Target, a RidA family protein from Burkholderiales: MTESSKQPSTGGHYSLWRRAGGLIFVAGQVPRDPERNIIGDTIEEQTTAVLNNLRLVLEDAGTDFSRLVRVQVYLSDIGEFQRFNTVYAQVIGTAAPVRTTIGCALNGVRIEIDAVAEPGDAPIRPAVNS

Starting binder, a nanobody (VHH): QVQLQESGGGLVQAGESLRLSCAASGGTSILGQMGWFRQAPGKEREFVASIIIIVGTTYAMDFVKGRFTISRDNSKNTLYLQMNSLKPEDTAVYYCAAQRFITTKLKESYYDYWGQGTQVTVSS

In silico complex, binder last:
């Protein structure tokens, strides 16, 4: 029996994740609960919520933060970069995926993150910036 | 299936302390937030305190702030509630609860997993 509430909800016509080419591609995660309500007011709170949603999607895909290859970070206000990054570093730890962070318009949220990960059954490769 | 089991309740005198524990097992990697609720006789279950797992941020209601501290041992999947300066008004069954998502809402309906509860009785 599959627990129906294991995953963040989607906001449209797309998959939460897809496996292709030996990698797992994860759709942009936003700081929203399963009912699409925004979680948190500050960039710190919203970063925490986004990263928790990402963790849940990776878990559903059979992988985790240690297998991250690439993350793409979108901030509604690039001036919040340092505050975002403090939370990100605390949560991601030593995983060290490659990363791009940009400022851009977002739909009512302060942050969105998409990601690419190796599957949980792939050989582990050493992080280069650990 | 996530399972939660509370322990550490009992009878104490006003002004004394107790530490409640909640052991979590069974697929706990999906948990994003854990908390404590309590229910006094004839009253609705009410939120006491919570902790966000991936960052360790805590929140506690004003009626226990400064007296109760929520914490978690990441390595043992165990949630704690340290209750100091207990008052007769703190007498209740205390429940451990958990959910996969993070919310700023305090309602029990957001929590998916529940323990059986442990009785705390504070005599005057």
């Amino acid at each position: 029996m599959t627990e129906s509430s294991k995953q963040p909800s989607t906001g449209g016509h797309y998959s939460l994740w897809r496996r292709a080419g030996g990698l797992i591609f994860v759709a942009g995660q936003v700081p929203r609960d399963p009912e699409r309500n925004i979680i948190g007011d500050t960039i710190e709170e919203q970063t925490t919520a986004v990263l928790n949603n990402l963790r849940l999607v990776l878990e559903d895909a059979g992988t985790d933060f240690s297998r991250l290859v690439r993350v793409q970070v979108y901030l509604s206000d690039i001036g919040e970069f340092q505050r975002f990054n403090t939370v990100y570093a605390q949560v991601i730890g030593t995983a060290a995926p490659v990363r791009t962070t940009i400022g851009c318009a977002l739909n009512g949220v302060r942050i969105e993150i998409d990601a690419v990960a190796e599957p949980g059954d792939a050989p582990i490769r050493p992080a280069v910036n650990s | 299936q996530v399972q939660l089991q509370e322990s550490g309740g009992g009878l104490v005198q006003a002004g004394e302390s107790l530490r409640l524990s909640c052991a979590a097992s069974g697929g706990t990697s999906i948990l994003g937030q854990m908390g404590w609720f309590r229910q006094a006789p004839g009253k609705e279950r009410e939120f006491v305190a919570s902790i966000i797992i991936i960052v360790g941020t805590t929140y506690a209601m004003d009626f226990v702030k400064g007296r109760f501290t929520i914490s978690r041992d990441n390595s043992k999947n165990t949630l704690y509630l340290q209750m100091n300066s207990l008052k007769p008004e703190d007498t209740a069954v205390y429940y451990c609860a958990a959910q996969r998502f993070i919310t700023t809402k305090l309602k029990e309906s957001y929590y998916d997993y529940w323990g059986q509860g442990t009785q705390v009785t504070v005599s005057s």

The site is a mostly helical face of the target, built around T48, A49, L51, N52, R55, L56, E59, Q90 and V91, with loop residues P34 and I39 alongside. In the starting complex, binder CDR1 meets target R55 and E59, CDR2 lies over T48, L51 and V91, and CDR3 stretches from I39 to the target's N-terminus.

All structures and effects here are computed predictions, not measurements. Numbering is sequential along each chain and follows no antibody scheme. Each step mutates the baseline, the best design so far.

Step 1 is I54V in CDR2, where the isoleucine packs against target T48, L51, N52 and V91. Following this mutation, the complex shows impaired predicted binding. Valine keeps T48 and V91 but loses L51 and N52, probably because it is too short to span the patch. The pose shifts, and binder S29 and L31 lose their hydrogen bonds to the target. New links from binder T57 to target E45 and from binder R100 to target E59 apparently do not compensate.

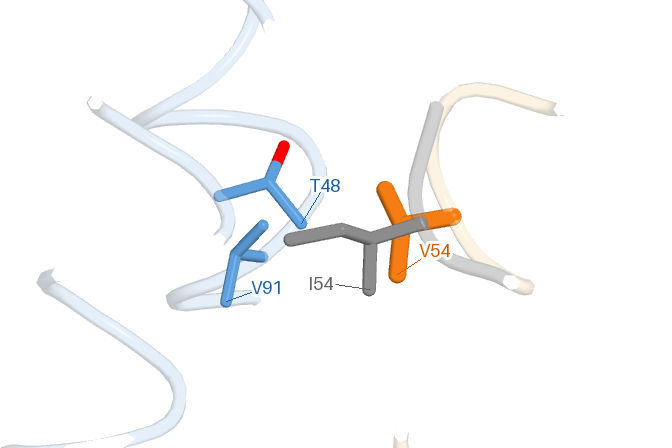
I54V near target T48 and V91, with the old binder laid onto the new pose (old side chain gray, new orange, target blue). Throughout, dashed lines are the polar contacts of just the one model drawn; some don't hold up in repeat predictions, and the text doesn't count them.

Step 2 is I53P/F101Q/T104P/S109E. Binder F101 rests on target Q7, P8, P34 and L56, T104 grazes target G40, and the other two make no steady contact. Relative to the baseline, modelled binding deteriorates. Q101 keeps P34 and L56 and hydrogen-bonds to target N53, but the pose moves and CDR1 loses hydrogen bonds to target R55 and E59. Losing the ring or stiffening the loops with proline could each be responsible.

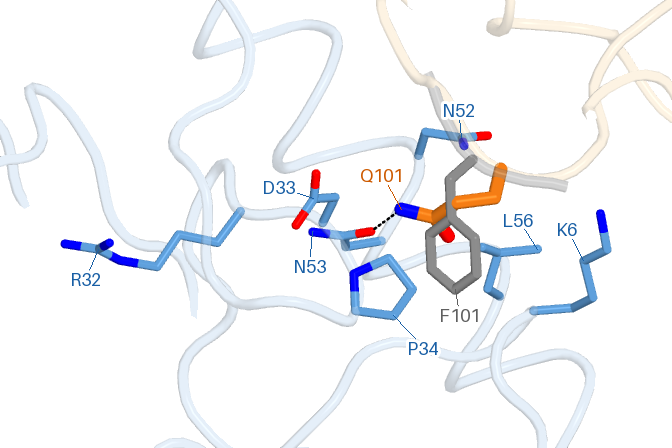
F101Q near target P34, N53 and L56.

Step 3 is S29M/L31G/I54T/Y113F. Binder S29 and L31 bond to target R55 through their backbones, S29 also bonds to target E59, I54 covers the patch around target L51, and Y113 bonds to target E3. These mutations sharply weaken predicted binding. No reliable complex emerges. The set removes two hydrogen-bonding hydroxyls and trims two hydrophobic side chains, and their effects cannot be separated.

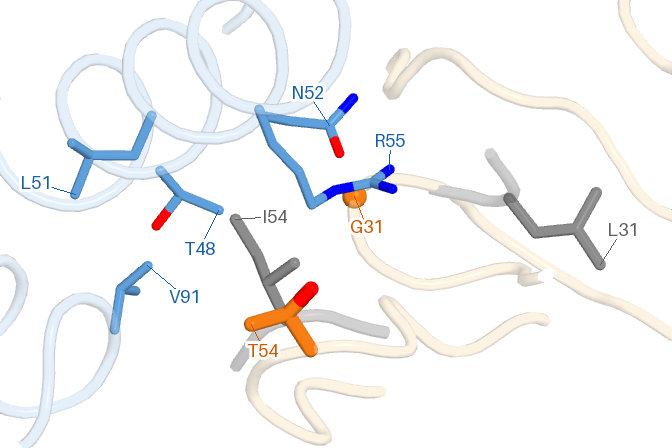
I54T and L31G on the earlier pose, near target L51, R55 and V91.

Step 4 is Q33R/I53P/F101Y/T104L. Of these binder residues, only F101 has substantial contact, with target Q7, P8, P34 and L56. Swapping in the four is expected to leave a much weaker binder. Its placement becomes uncertain, so contacts offer no explanation, though an arginine or proline might reshape a loop without touching the target.

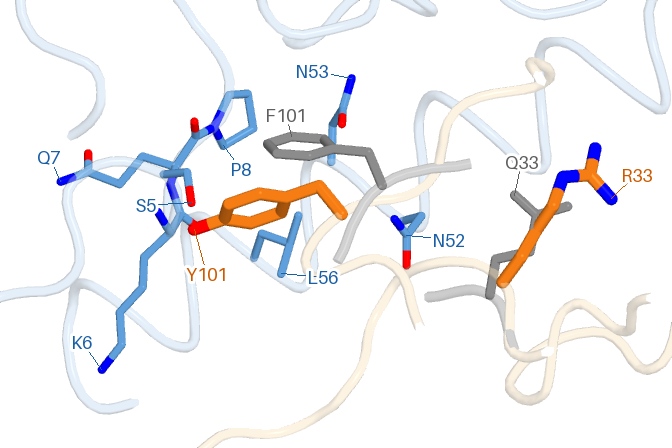
F101Y and Q33R on the earlier pose, near target Q7, P8 and L56.

Step 5 is G32L in CDR1, where the glycine lightly touches target N52 and R55. Following the mutation, computed binding is severely impaired. The nanobody has no dependable pose. A glycine this close to the target helix may leave no room for a side chain.

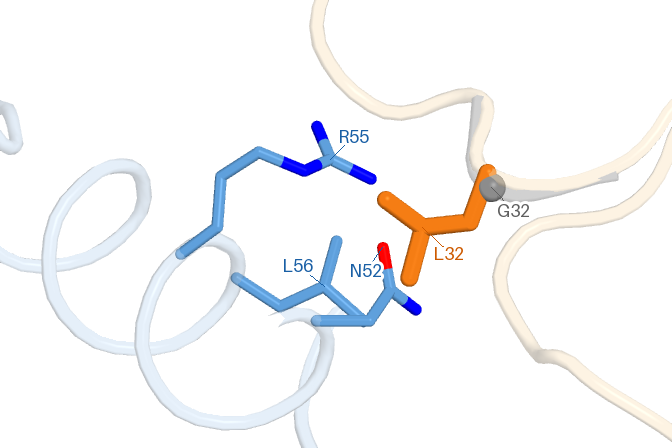
G32L on the earlier pose, near target N52, R55 and L56.

Step 6 is G32I, at the same glycine beside target N52 and R55. Against the baseline, predicted binding deteriorates greatly. Again there is no trustworthy pose. Moving the branch nearer the backbone does not help, consistent with a problem of space or loop shape.

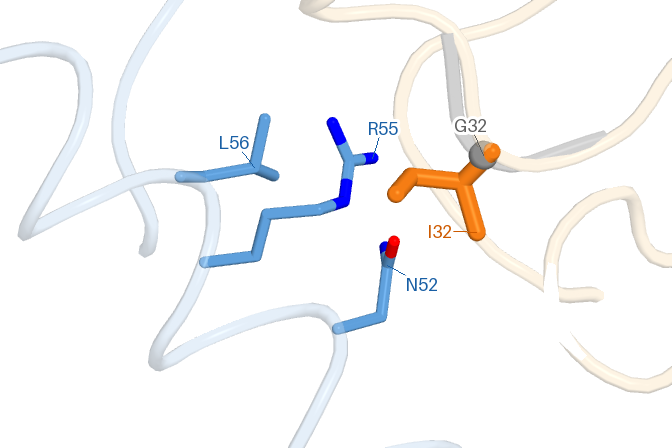
G32I on the earlier pose, near target N52, R55 and L56.

Step 7 is I30R/R100D/I102L/T103N. Binder I30 contacts target R55 and E59, and R100 contacts target K6, N52 and L56. Binder I102 nestles among target I39, T48, A49 and N52, while T103 brushes I39. The set greatly weakens modelled binding. No clear binding mode remains. The charge reversal at binder position 100 and the altered shape at 102 are plausible causes, but neither is isolated.

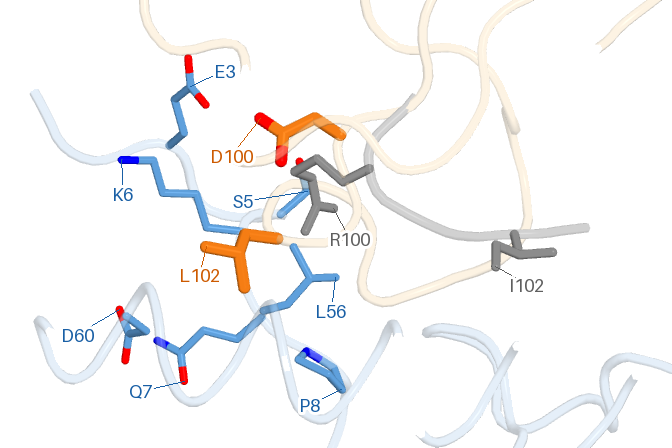
R100D and I102L on the earlier pose, near target K6, L56 and D60.

Step 8 is I102K in CDR3, where the isoleucine sits against target I39, T48, A49 and N52. Swapping in lysine is predicted to leave a far weaker binder. The complex cannot be placed with confidence. This spot is largely nonpolar, and burying a charge there without a partner is likely to be costly.

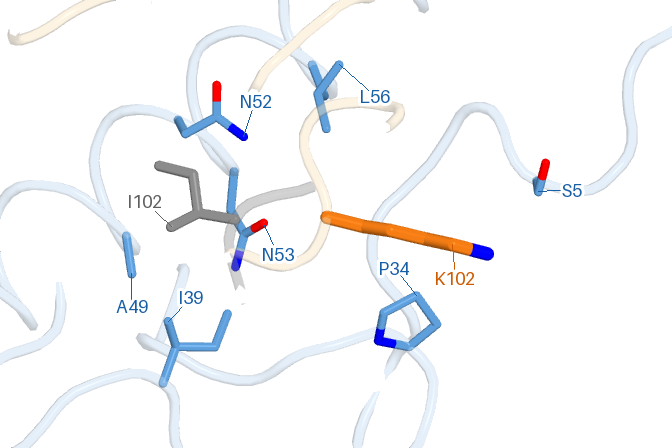
I102K on the earlier pose, near target I39, A49 and N52.

Step 9 is I30Y/I54V/R100Q/I102L. These binder residues reach across the site: I30 to target R55 and E59, I54 to L51 and V91, R100 to K6, N52 and L56, and I102 to I39 and A49. Following the mutations, the complex shows heavily impaired predicted binding. No convincing pose is found. I54V is unfavorable alone, but the larger loss suggests that the others contribute.

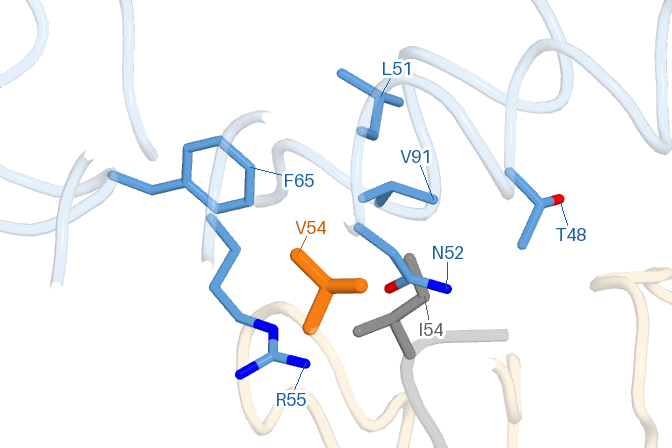
I54V near target T48, L51, N52 and V91.

Step 10 is V55F/F101Y/I102T/T103K. Binder V55 packs against target T48 and Q90, with a backbone hydrogen bond to Q90. The three CDR3 residues cover the area around target P34, I39 and L56. Relative to the baseline, computed binding deteriorates steeply. The pose is unresolved. Crowding by binder F55 or a loss of nonpolar surface at 102 might explain this.

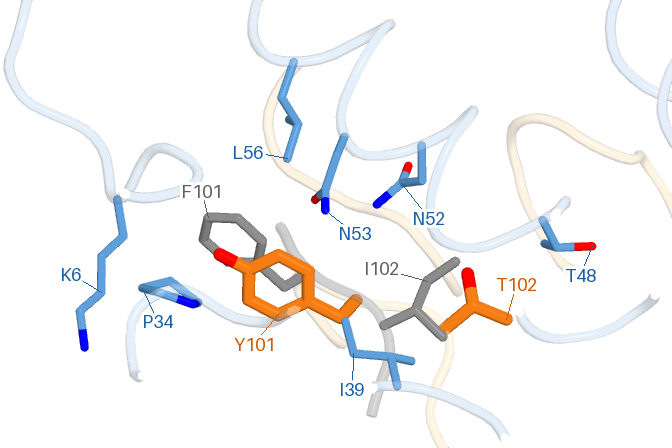
F101Y and I102T near target P34, I39 and L56.

Step 11 is G32N, at the binder glycine that skims target N52 and R55. The mutation drastically weakens predicted binding. It yields no credible pose. A smaller, polar side chain fares like leucine and isoleucine, suggesting that the position needs glycine's size or backbone freedom.

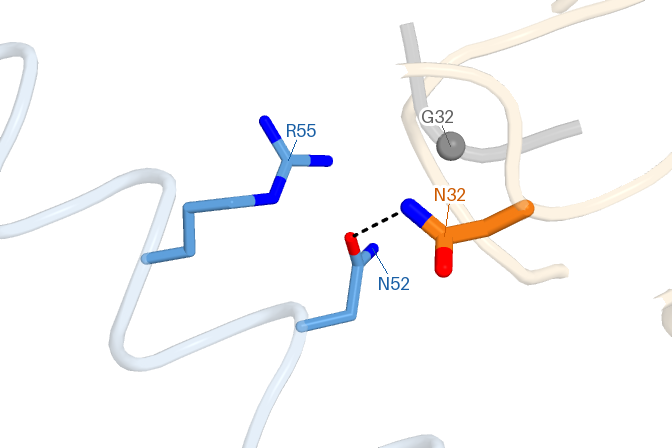
G32N near target N52 and R55.

Step 12 is V55T in CDR2, where the valine touches target T48 and Q90 and its backbone bonds to Q90. Swapping in threonine is expected to leave a stronger binder, and this becomes the baseline. T55 keeps the same contacts, while binder I52 gains target T48 and binder R100 loses target L56. The contacts do not clearly explain the gain, though a hydroxyl on a valine-sized side chain may suit these polar neighbors.

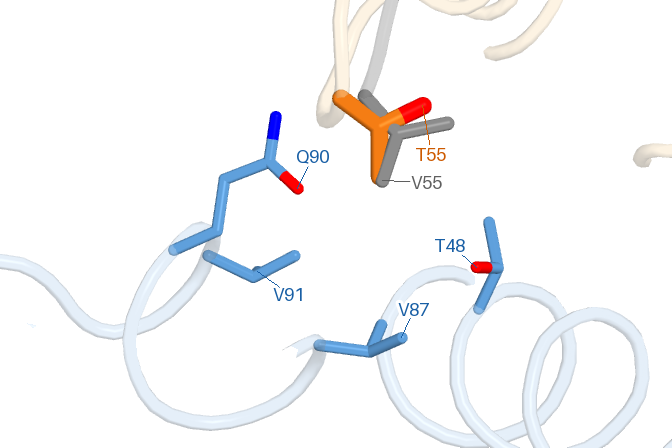
V55T near target T48, Q90 and V91.

Step 13 is F101Y in CDR3, whose ring lies on target Q7, P8, P34 and L56. Following the mutation, predicted binding is about unchanged, and the baseline stays. Tyrosine retains that packing, adds target K6 and hydrogen-bonds to the backbone of Q7. Contacts with this probably flexible tail may be worth little.

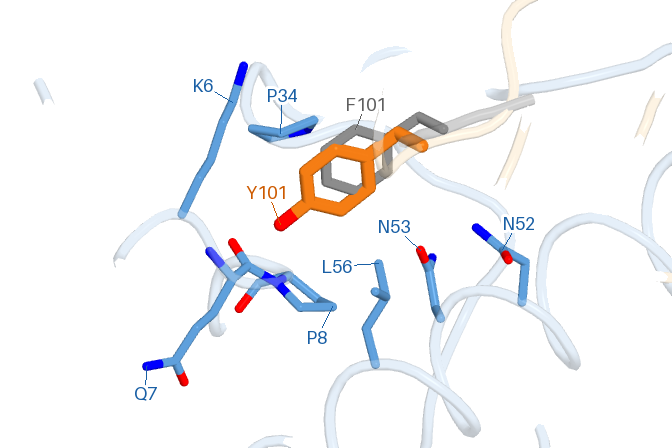
F101Y near target K6, Q7, P34 and L56.

Step 14 is L31I/I53P/F101Q/T104P. Binder L31 bonds to target R55 through its backbone, F101 covers target Q7, P8, P34 and L56, T104 is marginal and I53 has no steady contact. Against the baseline, modelled binding deteriorates sharply. I31 keeps the backbone bond, but Q101 packs only against P34. Binder I52, I54 and I102 lose target T48, L51 and I39 respectively. Despite small gains elsewhere, the hydrophobic fit seems looser, with no single mutation clearly responsible.

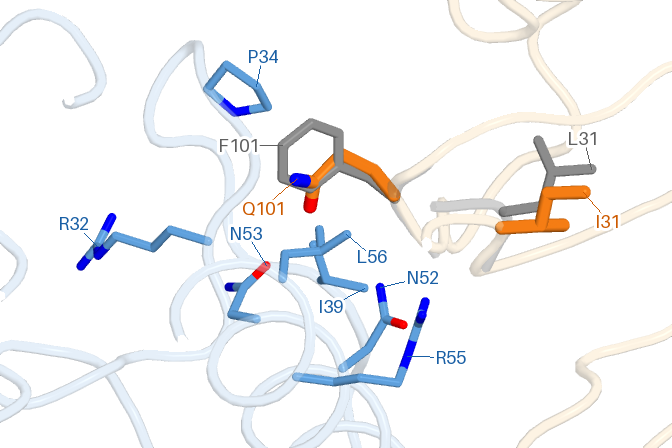
F101Q and L31I near target P34, R55 and L56.

Step 15 is L31Y/I52F/R100K/F101W. Binder L31 bonds to target R55, I52 touches T48, R100 contacts K6 and N52, and F101 spans Q7, P8, P34 and L56. The combination greatly weakens predicted binding. The nanobody finds no well-defined position. Three side chains grow at once, which may overfill the interface.

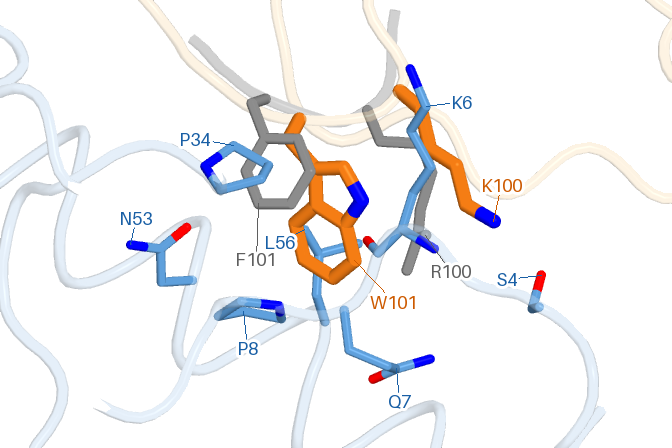
F101W and R100K on the earlier pose, near target K6, P34 and L56.

Step 16 is S29E/I30T/L31V/F101W. The three CDR1 residues make backbone hydrogen bonds to target R55, S29 also bonds to target E59, and F101 lies on target Q7, P8, P34 and L56. Swapping in this set is predicted to leave a much weaker binder. Binder E29 now sits close to target E59, so likely repulsion replaces a hydrogen bond. Binder T30 also loses the bond to R55 and W101 misses L56, so the charge may be only part of the cause.

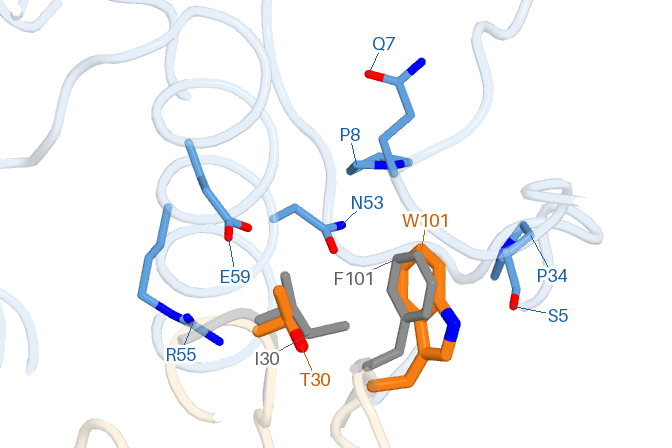
F101W and I30T near target P34, R55 and E59.

Step 17 is I30S/I54L/Q99I/F101Y. Binder I30 bonds to target R55, I54 packs against T48, L51, N52 and V91, and F101 against Q7, P8, P34 and L56. Binder Q99 has no steady contact. Following the mutations, the complex shows improved predicted binding, and all four join T55 in the baseline. S30 keeps the backbone bond, L54 trades target T48 for R55, and I99 still makes no steady contact. Y101 rests on just P34 and L56, and binder R100 regains L56. Leucine may fit the helix better, but none of the four can be credited individually, and F101Y alone is roughly neutral.

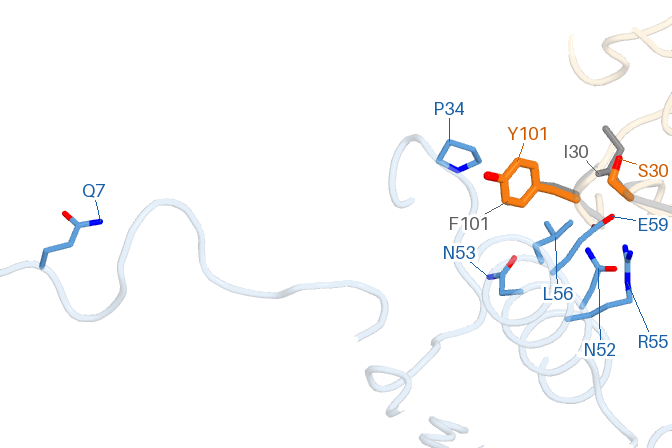
F101Y and I30S near target P34, R55, L56 and E59.

Step 18 is S30W/G32H/L54Q/T104D. Binder S30 bonds to target R55, G32 grazes N52 and R55, L54 packs against L51, N52, R55 and V91, and T104 brushes G40 and E45. Relative to the baseline, computed binding deteriorates severely. No reliable pose survives. Replacing G32 could be enough, given the earlier steps, and the set also puts a polar side chain on the hydrophobic patch and an acid near target E45.

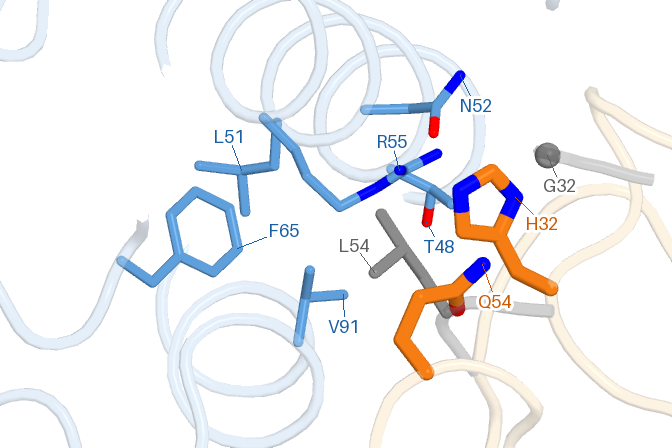
L54Q and G32H near target L51, N52, R55 and V91.

The best design is that of step 17, carrying I30S/I54L/V55T/Q99I/F101Y. Its predicted binding is far better than the starting nanobody's, although the modelled interface is only moderately certain.

Final sequence: QVQLQESGGGLVQAGESLRLSCAASGGTSSLGQMGWFRQAPGKEREFVASIIILTGTTYAMDFVKGRFTISRDNSKNTLYLQMNSLKPEDTAVYYCAAIRYITTKLKESYYDYWGQGTQVTVSS

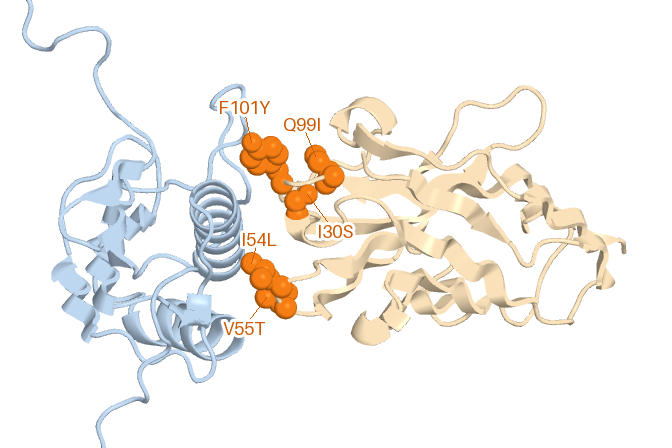
The final complex, target pale blue and binder pale orange, with side chains that differ from the start as orange spheres.

The predictions favor a binder that holds target R55 with the backbone of CDR1 residues 29 to 31, with serine at 29 bonding to target E59 and glycine at 32. In CDR2, they favor leucine or isoleucine at 54, long enough to reach target L51 and V91, threonine at 55 against target Q90, and I52 on target T48. In CDR3, the preferred arrangement is R100 on target N52 and L56, phenylalanine or tyrosine at 101 over P34 and L56, and isoleucine at 102 against I39 and A49. Extra contacts with the target's N-terminal tail bring no evident benefit.

The clearest things to avoid, each predicted to weaken binding alone, are replacing binder G32, shortening 54 to valine and putting lysine at 102. An acid facing target E59, prolines at binder 53 and 104, and glutamine or tryptophan at 101 also look unfavorable, but that evidence comes only from combined mutations.